Interviewer: The target is a lactococcin 972 family bacteriocin from Actinomycetes, with this sequence: MKTWITRTGAALAAGALPAVSAATQAQALTKSGTHTCDAGGGHVGLRAEQQLLGHTMHFNVGGKTHMVSQRYSYGFNSGLRMTQNWTASSESLLLSGTYGYCYYPY

The starting binder is an antibody Fv: VH: EVQLVESGGGLMRPGGSLKLSCAASGFTFSKSRMSWVRQTPEKRLEWVAYINPESLLIYYADTEKGRFTISRDNAKNTLYLQLSSLKIEDTAMYYCVRWPPYEYDSIYWGQGTSVTVSS VL: DIKMTQSPSSMYASLGERVTFTCKASQDVVQFLSWFQQRPGKSPKTLIYRASFLADGVPSRFSGSGSGQDYSLTISSLEYEDMGVYFCLQDFLLPYTFGGGTKLELK

A model of the two together, with the target as the first chain:
Amino acid sequence: MKTWITRTGAALAAGALPAVSAATQAQALTKSGTHTCDAGGGHVGLRAEQQLLGHTMHFNVGGKTHMVSQRYSYGFNSGLRMTQNWTASSESLLLSGTYGYCYYPY
Amino acid sequence: EVQLVESGGGLMRPGGSLKLSCAASGFTFSKSRMSWVRQTPEKRLEWVAYINPESLLIYYADTEKGRFTISRDNAKNTLYLQLSSLKIEDTAMYYCVRWPPYEYDSIYWGQGTSVTVSS
Amino acid sequence: DIKMTQSPSSMYASLGERVTFTCKASQDVVQFLSWFQQRPGKSPKTLIYRASFLADGVPSRFSGSGSGQDYSLTISSLEYEDMGVYFCLQDFLLPYTFGGGTKLELK
């Protein structure tokens, strides 16, 4: 049941175009998707994993943003509930260990 | 059913080399983040090495830096750990560990293979 | 590195008691925290992942909670087969690190 909704965006994002900026010296790599947490209290987080340490990972979950440097991986707890669109980006390649998750704040 | 079966452990002298294997089944190995974890004779658990599905991120514990090599063969569903320049302190039970590919999956442990380093 | 502290190193409890294990991280691990049980002579078995999610096949008497730096594992009513050592792990940041374990013995 939950498997047929939460994974379609990441696997089949054929229509989504990465934005090409005018400053193209290092182009950010992006993964995106949708993650759903139940109405009973689950909040949406986003884990990202990148290949190269020296780059900044950018997190967006439902418009809440965060940045992390000097890490191969990180998890951002958005505080938002229910279904959220998420995007992770970096100047480094984002790896398959990049995914949405649910957490309970207490 | 997820299974992780380690092999290749044994008794070694200091300075020796040994290659551990972990045969995986019951899940998509080629999409899974993997590690080796060891348990010392004092029963402490120590993470040893990490490898992502594509072998694009590999990270070692500081104590093993330069002596151990983690690798994988996704066609054979097998994880490897090459141990080199073995020390007595490397004596442990070595476990293959699968990290979740996404949020709703658990962490799985193998049965372990024993490595003993003594002079 | 994130240090994981479990105390006490041993505890004794009677069948049917509620038992609570604690694990403290040296920094926020964002609920990337798991609990494992190790019975004598066996490999570790995952009980709880992501702080509060029960692993498949684990009895409902086990539960996990916590956030930030402070996490707990609870057995609501201790059973004979629960004897063993309990470890916590953070898999938030490399290098991943384990707590020192708490040994549970029956009175």

Where does it sit?

Designer: It is modelled against strands and loops rich in tyrosine, with target Arg47 and Glu49 supplying charges. HC and LC mark the binder's heavy and light chains, and residues without either belong to the target. Numbering is sequential along each chain. Every structure and effect here is a computed prediction, unconfirmed by experiment.

Interviewer: What does HC p.Glu103Val + HC p.Tyr104Gln do in CDR-H3?

Designer: Predicted affinity falls sharply. HC Glu103 hydrogen-bonds to target His35 and rests against Tyr99, Tyr101 and Cys102, whereas valine only grazes Tyr99. HC 104 trades His35 for Cys102. Losing both links to the histidine may be costly, but neither substitution is isolated. The starting Fv remains the working design, the one each variant is built on and compared with.

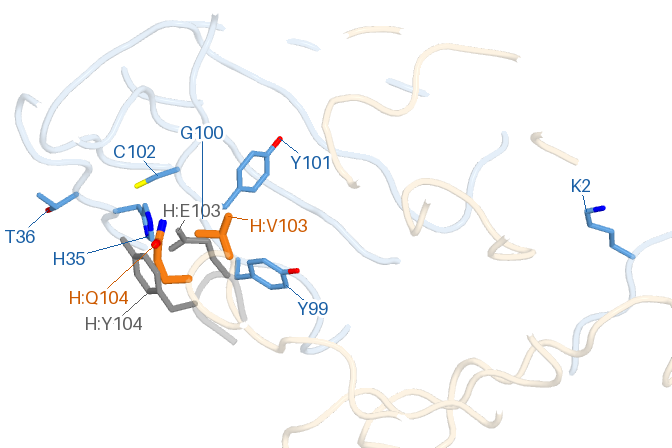
HC p.Glu103Val + HC p.Tyr104Gln near target His35, Tyr99, Tyr101 and Cys102, with old side chains gray, new ones orange and target residues blue. Here and below, any dashes link polar atoms that lie close in one sampled model; a bond that most other predictions lack is treated as absent in the text.

Interviewer: And HC p.Tyr104Trp + LC p.Leu93Phe, in the two CDR3 loops?

Designer: The predicted effect is negative. The tryptophan gives up target His35 and finds no stable partner, while the phenylalanine keeps Arg71 and adds Tyr74. The binder shifts, gaining some contacts but losing LC contacts with target Arg47, Tyr101 and Tyr104. Either enlarged side chain could be responsible.

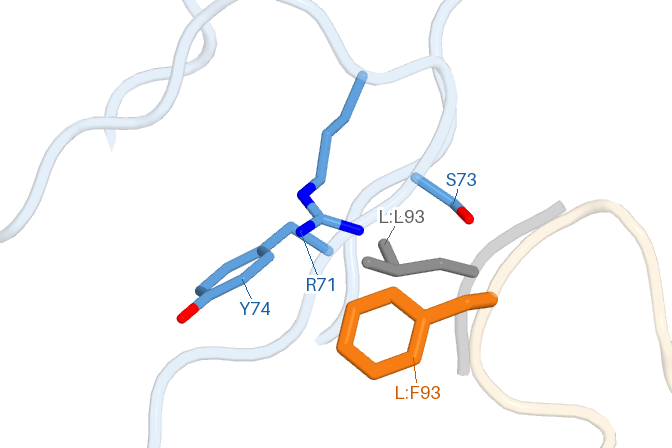
LC p.Leu93Phe beside target Arg71, Ser73 and Tyr74.

Interviewer: What about LC p.Phe53Trp, in CDR-L2?

Designer: Predicted affinity is essentially unchanged, and the substitution is not kept. The phenylalanine lies against target Cys102 and Tyr104, while tryptophan makes no lasting contact, so that packing seems to contribute little at this stage.

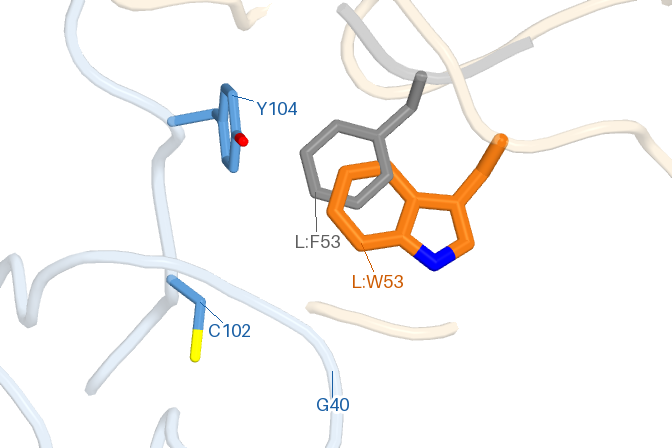
LC p.Phe53Trp with target Gly40, Cys102 and Tyr104.

Interviewer: How does HC p.Tyr59Trp fare in CDR-H2?

Designer: Predicted affinity falls. Both rings meet target Tyr72, so the extra bulk brings no new partner, and elsewhere LC Phe53 loses target Tyr104. These contacts do not clearly explain the decline.

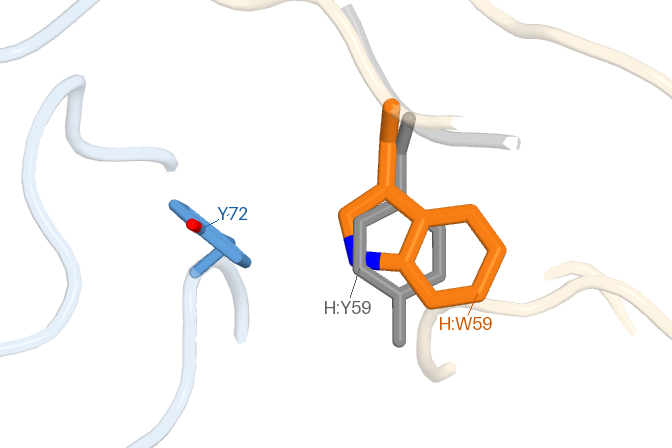
HC p.Tyr59Trp next to target Tyr72.

Interviewer: What happens with HC p.Leu57Ser + LC p.Phe53Trp?

Designer: The predicted effect is strongly negative, and the variant cannot be placed reliably on the target. HC Leu57, in CDR-H2, normally nestles among target Glu49, Tyr72 and Leu95. Since the LC substitution alone is neutral, the likely cause is replacing that hydrophobic leucine with a small, polar serine.

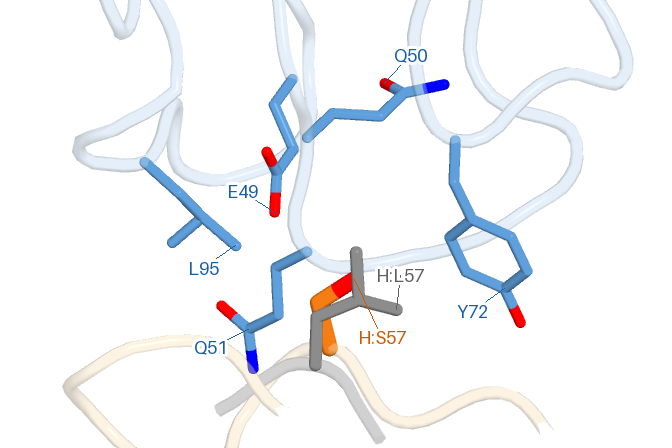
HC p.Leu57Ser among target Glu49, Gln51, Tyr72 and Leu95.

Interviewer: And next door, HC p.Leu56Val?

Designer: Predicted affinity falls. Valine still touches target Gln51 and Leu95 and adds Arg7, but the backbone hydrogen bond to Gln51 disappears. Valine branches close to the main chain, which may disturb the geometry that bond needs.

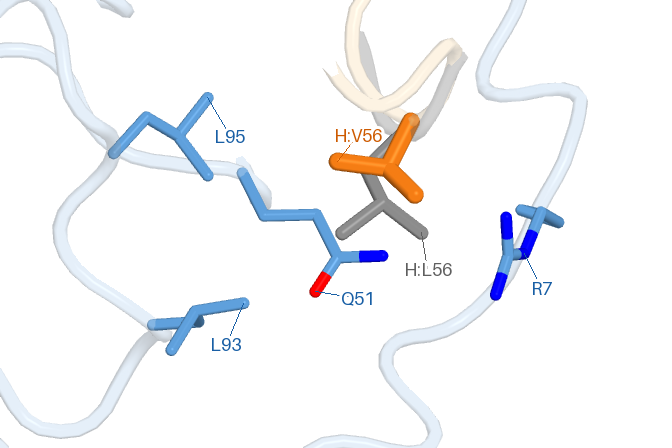
HC p.Leu56Val with target Arg7, Gln51, Leu93 and Leu95.

Interviewer: What comes of HC p.Pro101Thr, in CDR-H3?

Designer: Predicted affinity rises, and this variant becomes the working design. Proline only skims target Ser96 and Tyr99, and threonine only Tyr99. Elsewhere, HC Arg33 gains a salt bridge with target Glu49, while HC Glu103 loses its packing against target Tyr101. The benefit looks indirect: removing the rigid proline may let the loops settle differently.

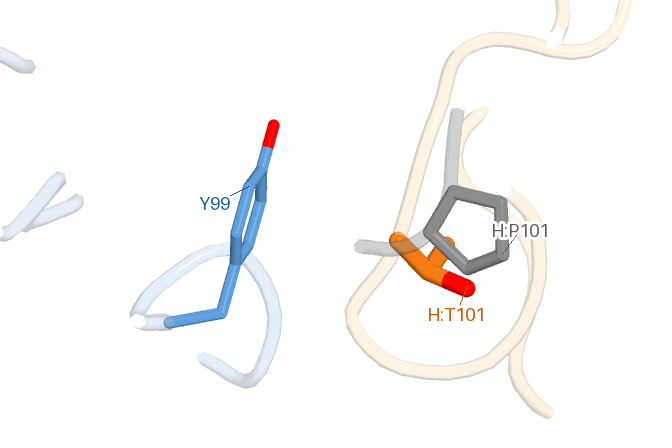
HC p.Pro101Thr near target Tyr99.

Interviewer: What about a charge reversal in CDR-H2, HC p.Glu54Lys?

Designer: Predicted affinity falls steeply, and the binder adopts a different pose. Glutamate merely brushes target Ser96, and lysine Tyr106, so direct contacts explain little. Longer-range electrostatics may be involved.

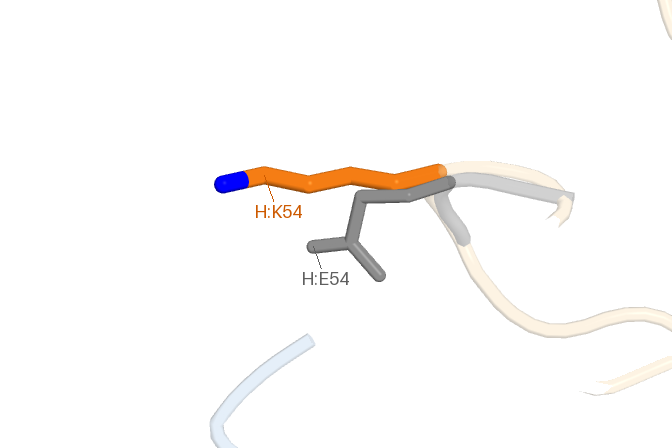
HC p.Glu54Lys, with the old binder laid onto the new pose and no target residue close enough to draw.

Interviewer: How does HC p.Arg33Phe + HC p.Tyr59Met turn out?

Designer: It has a large negative predicted effect. In CDR-H1, phenylalanine removes a positive charge near target Arg47 and meets Ser96 and Gly97, but forfeits the Glu49 salt bridge. Methionine keeps target Tyr72. As the pose shifts, HC Tyr50 loses its packing with Glu49, and LC Arg50 its hydrogen bond to Cys102. The salt bridge plausibly matters, though either substitution could contribute.

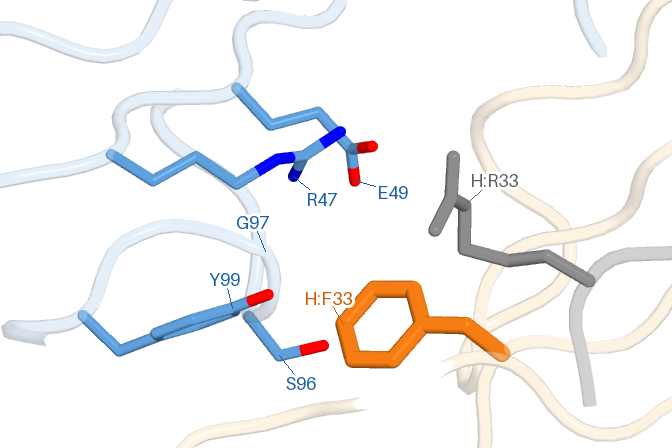
HC p.Arg33Phe with target Arg47, Glu49, Ser96 and Gly97.

Interviewer: And HC p.Leu57Val?

Designer: Predicted affinity falls a long way. Valine retains target Tyr72 and Leu95 but exchanges Glu49 for Gln51, and the binder shifts. New contacts from HC Pro53 and HC Glu103 do not compensate. Taken with the serine variant, this suggests the position needs leucine's reach as well as its hydrophobicity.

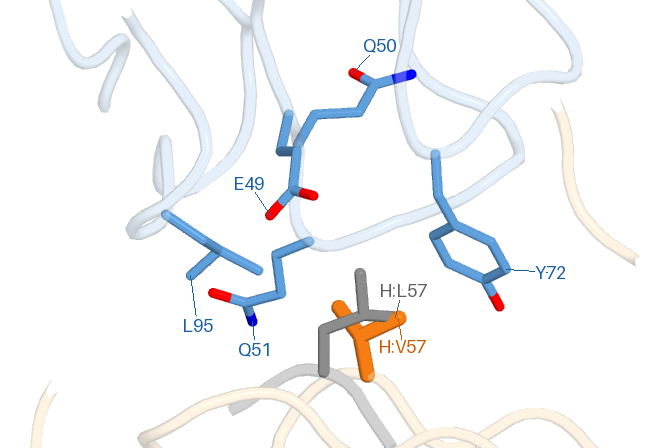
HC p.Leu57Val among target Glu49, Gln51, Tyr72 and Leu95.

Interviewer: What does LC p.Arg50Lys do in CDR-L2?

Designer: Its predicted effect is negative. Lysine preserves the charge and the contact with target Tyr101, but not the hydrogen bond to the Cys102 backbone. Arginine's longer side chain and spread of donors probably suit that bond better.

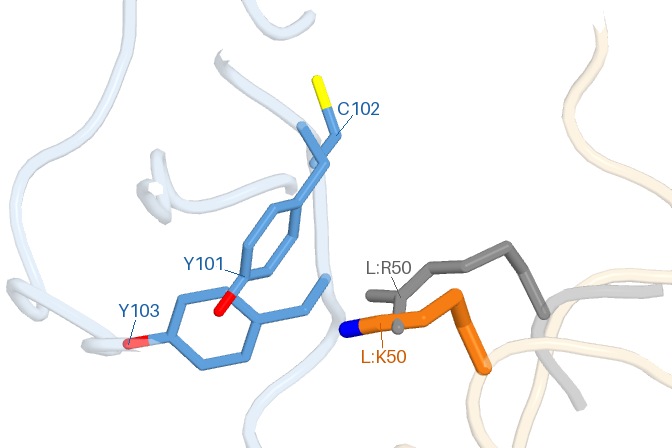
LC p.Arg50Lys beside target Tyr101, Cys102 and Tyr103.

Interviewer: And LC p.Phe32Tyr + LC p.Arg50Leu?

Designer: Predicted affinity falls sharply, and no dependable pose emerges. In the working design, LC Phe32 of CDR-L1 lies against target Arg47 and Tyr101, and LC Arg50 bonds to the Cys102 backbone. A leucine side chain cannot make that bond, and tyrosine's hydroxyl may fit poorly, but their shares are unknown.

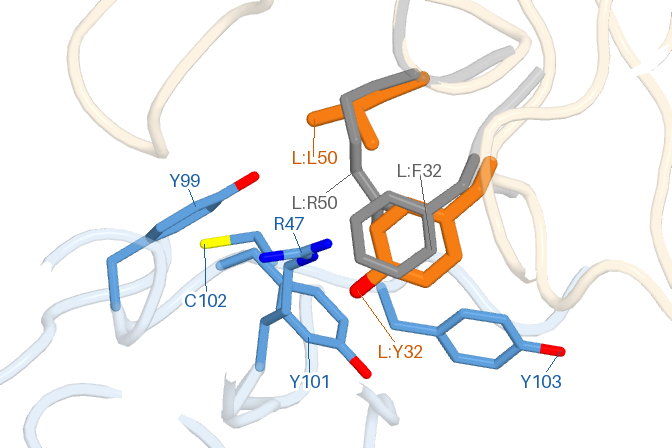
LC p.Phe32Tyr + LC p.Arg50Leu, with the variant laid onto the earlier design's pose, near target Arg47, Tyr101 and Cys102.

Interviewer: How about LC p.Leu93Pro, in CDR-L3?

Designer: The predicted effect is about neutral, so leucine stays. Its packing against target Arg71 gives way to glancing contact with Arg71 and Ser73. In the shifted pose, HC Arg33 and HC Glu103 gain contacts while HC Tyr50 loses packing with Glu49, changes that may offset one another.

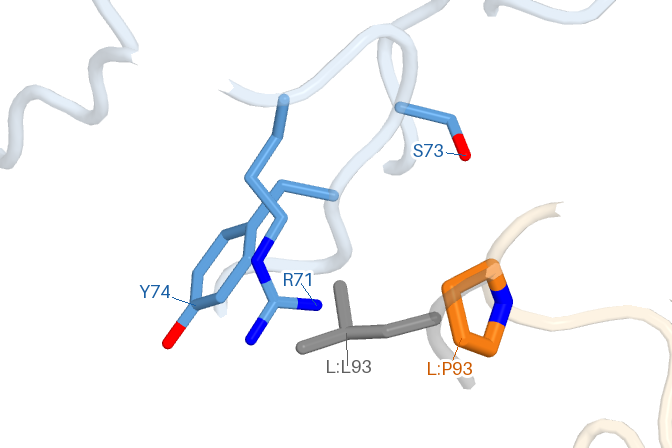
LC p.Leu93Pro with target Arg71, Ser73 and Tyr74.

Interviewer: What follows from HC p.Pro53Leu + HC p.Leu56Asp, in CDR-H2?

Designer: A large fall in predicted affinity. The new leucine meets target Ser96 more fully than proline does. Aspartate keeps Leu95 and hydrogen-bonds to Ser96, but loses Gln51 and brings a negative charge near Glu49. The pose shifts and the HC Arg33 salt bridge breaks. Repulsion is a reasonable suspect, though the aspartate is not tested alone.

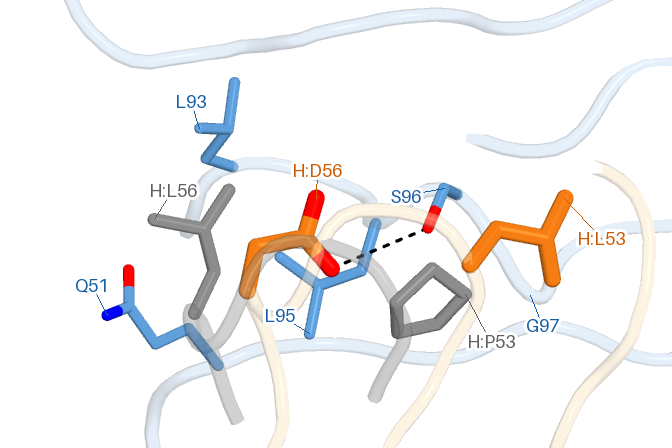
HC p.Pro53Leu + HC p.Leu56Asp near target Gln51, Leu95 and Ser96.

Interviewer: And HC p.Asn52Asp + HC p.Tyr102Gly, in CDR-H2 and CDR-H3?

Designer: The predicted effect is positive, and both join the working design. Aspartate rests against target Leu95 as asparagine does, while glycine surrenders most of the tyrosine's contact with Tyr99. The binder shifts: HC Arg33 reaches target Gly97, HC Pro53 meets Ser96, and HC Glu103 hydrogen-bonds to His35. A more flexible loop or the added charge might allow this, but neither substitution can be credited separately.

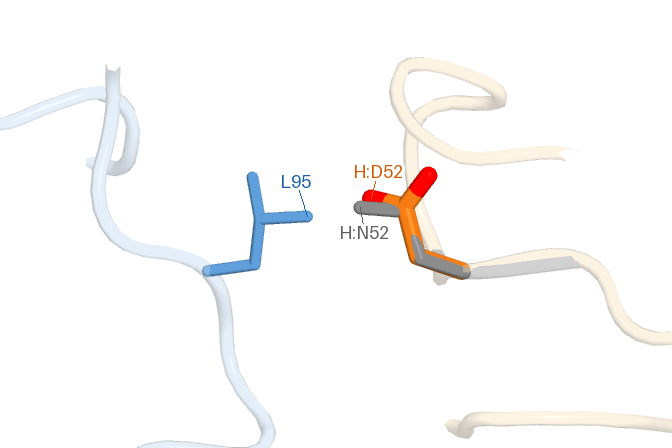
HC p.Asn52Asp beside target Leu95, with the old binder laid onto the new pose.

Interviewer: What does LC p.Val30Gln do in CDR-L1?

Designer: Predicted affinity falls. Valine sits against target Tyr101 and Tyr103. Glutamine keeps Tyr103 and hydrogen-bonds to Tyr101 and the Gly75 backbone, and LC Ser67 gains contacts too. However, HC Arg33 loses its salt bridge, HC Glu103 its packing with His35, and LC Phe53 its contact with target Tyr104. Those losses appear to outweigh the new bonds.

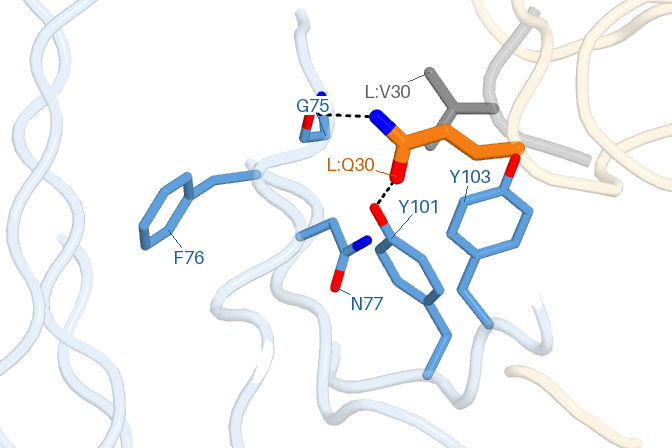
LC p.Val30Gln with target Gly75, Tyr101 and Tyr103.

Interviewer: How does HC p.Tyr50Thr + HC p.Glu54Gln fare in CDR-H2?

Designer: The predicted effect is negative. Tyrosine's hydrogen bond to target Glu49 goes, as does glutamate's faint contact with Ala26, and neither replacement finds a steady partner. The binder shifts, gaining hydrogen bonds to Ser96 and Arg47 but losing packing at Gly97, Leu95 and Gln51. Threonine is probably too short to reach Glu49, and the lost charge may also count.

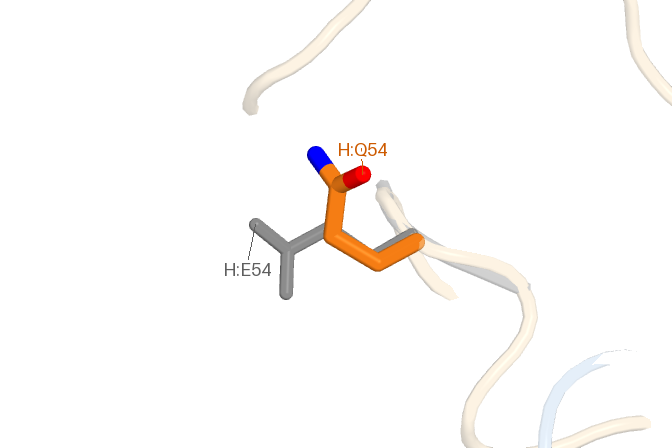
HC p.Glu54Gln, with the old binder laid onto the new pose and no target residue near enough to show.

Interviewer: Which design comes out best overall?

Designer: The one carrying HC p.Asn52Asp + HC p.Pro101Thr + HC p.Tyr102Gly. Its predicted affinity is far above the start's, and its interface is modelled with confidence. Its sequence is: VH: EVQLVESGGGLMRPGGSLKLSCAASGFTFSKSRMSWVRQTPEKRLEWVAYIDPESLLIYYADTEKGRFTISRDNAKNTLYLQLSSLKIEDTAMYYCVRWPTGEYDSIYWGQGTSVTVSS VL: DIKMTQSPSSMYASLGERVTFTCKASQDVVQFLSWFQQRPGKSPKTLIYRASFLADGVPSRFSGSGSGQDYSLTISSLEYEDMGVYFCLQDFLLPYTFGGGTKLELK

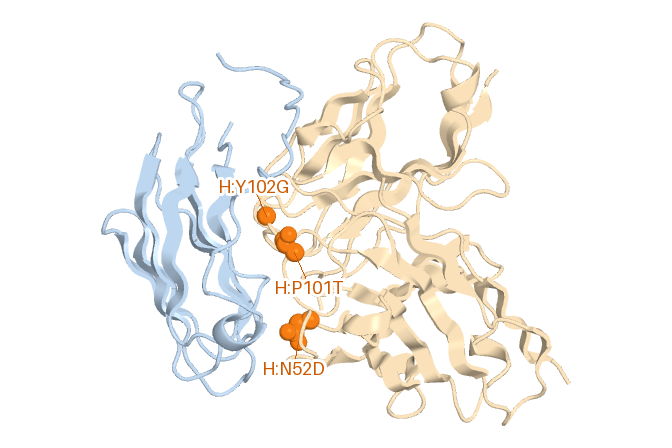
The whole final complex, with the target pale blue, the binder pale orange and side chains that differ from the start as orange spheres.

Interviewer: So what does this target want from a binder?

Designer: The predictions favor leucines at HC 56 and HC 57, covering the patch around target Gln51, Tyr72 and Leu95, with HC Tyr59 alongside. They favor giving target Glu49 both a positive partner, HC Arg33, and a hydrogen-bond donor, HC Tyr50, and giving His35 an acceptor, HC Glu103, although substitutions at those three positions come only in pairs. Around target Tyr101 to Tyr103, they prefer LC Arg50 for its backbone bond and the small, hydrophobic LC Val30, with the ring of LC Phe32 nearby.

They also favor threonine at HC 101 and, as a pair, glycine at HC 102 with aspartate at HC 52, apparently because other residues then sit better. LC 53 and LC 93 tolerate some change. What the predictions discourage is shortening the CDR-H2 leucines, enlarging HC 59 to tryptophan, putting lysine at HC 54, and probably placing an acid beside target Glu49 or gaining new hydrogen bonds at the expense of its salt bridge.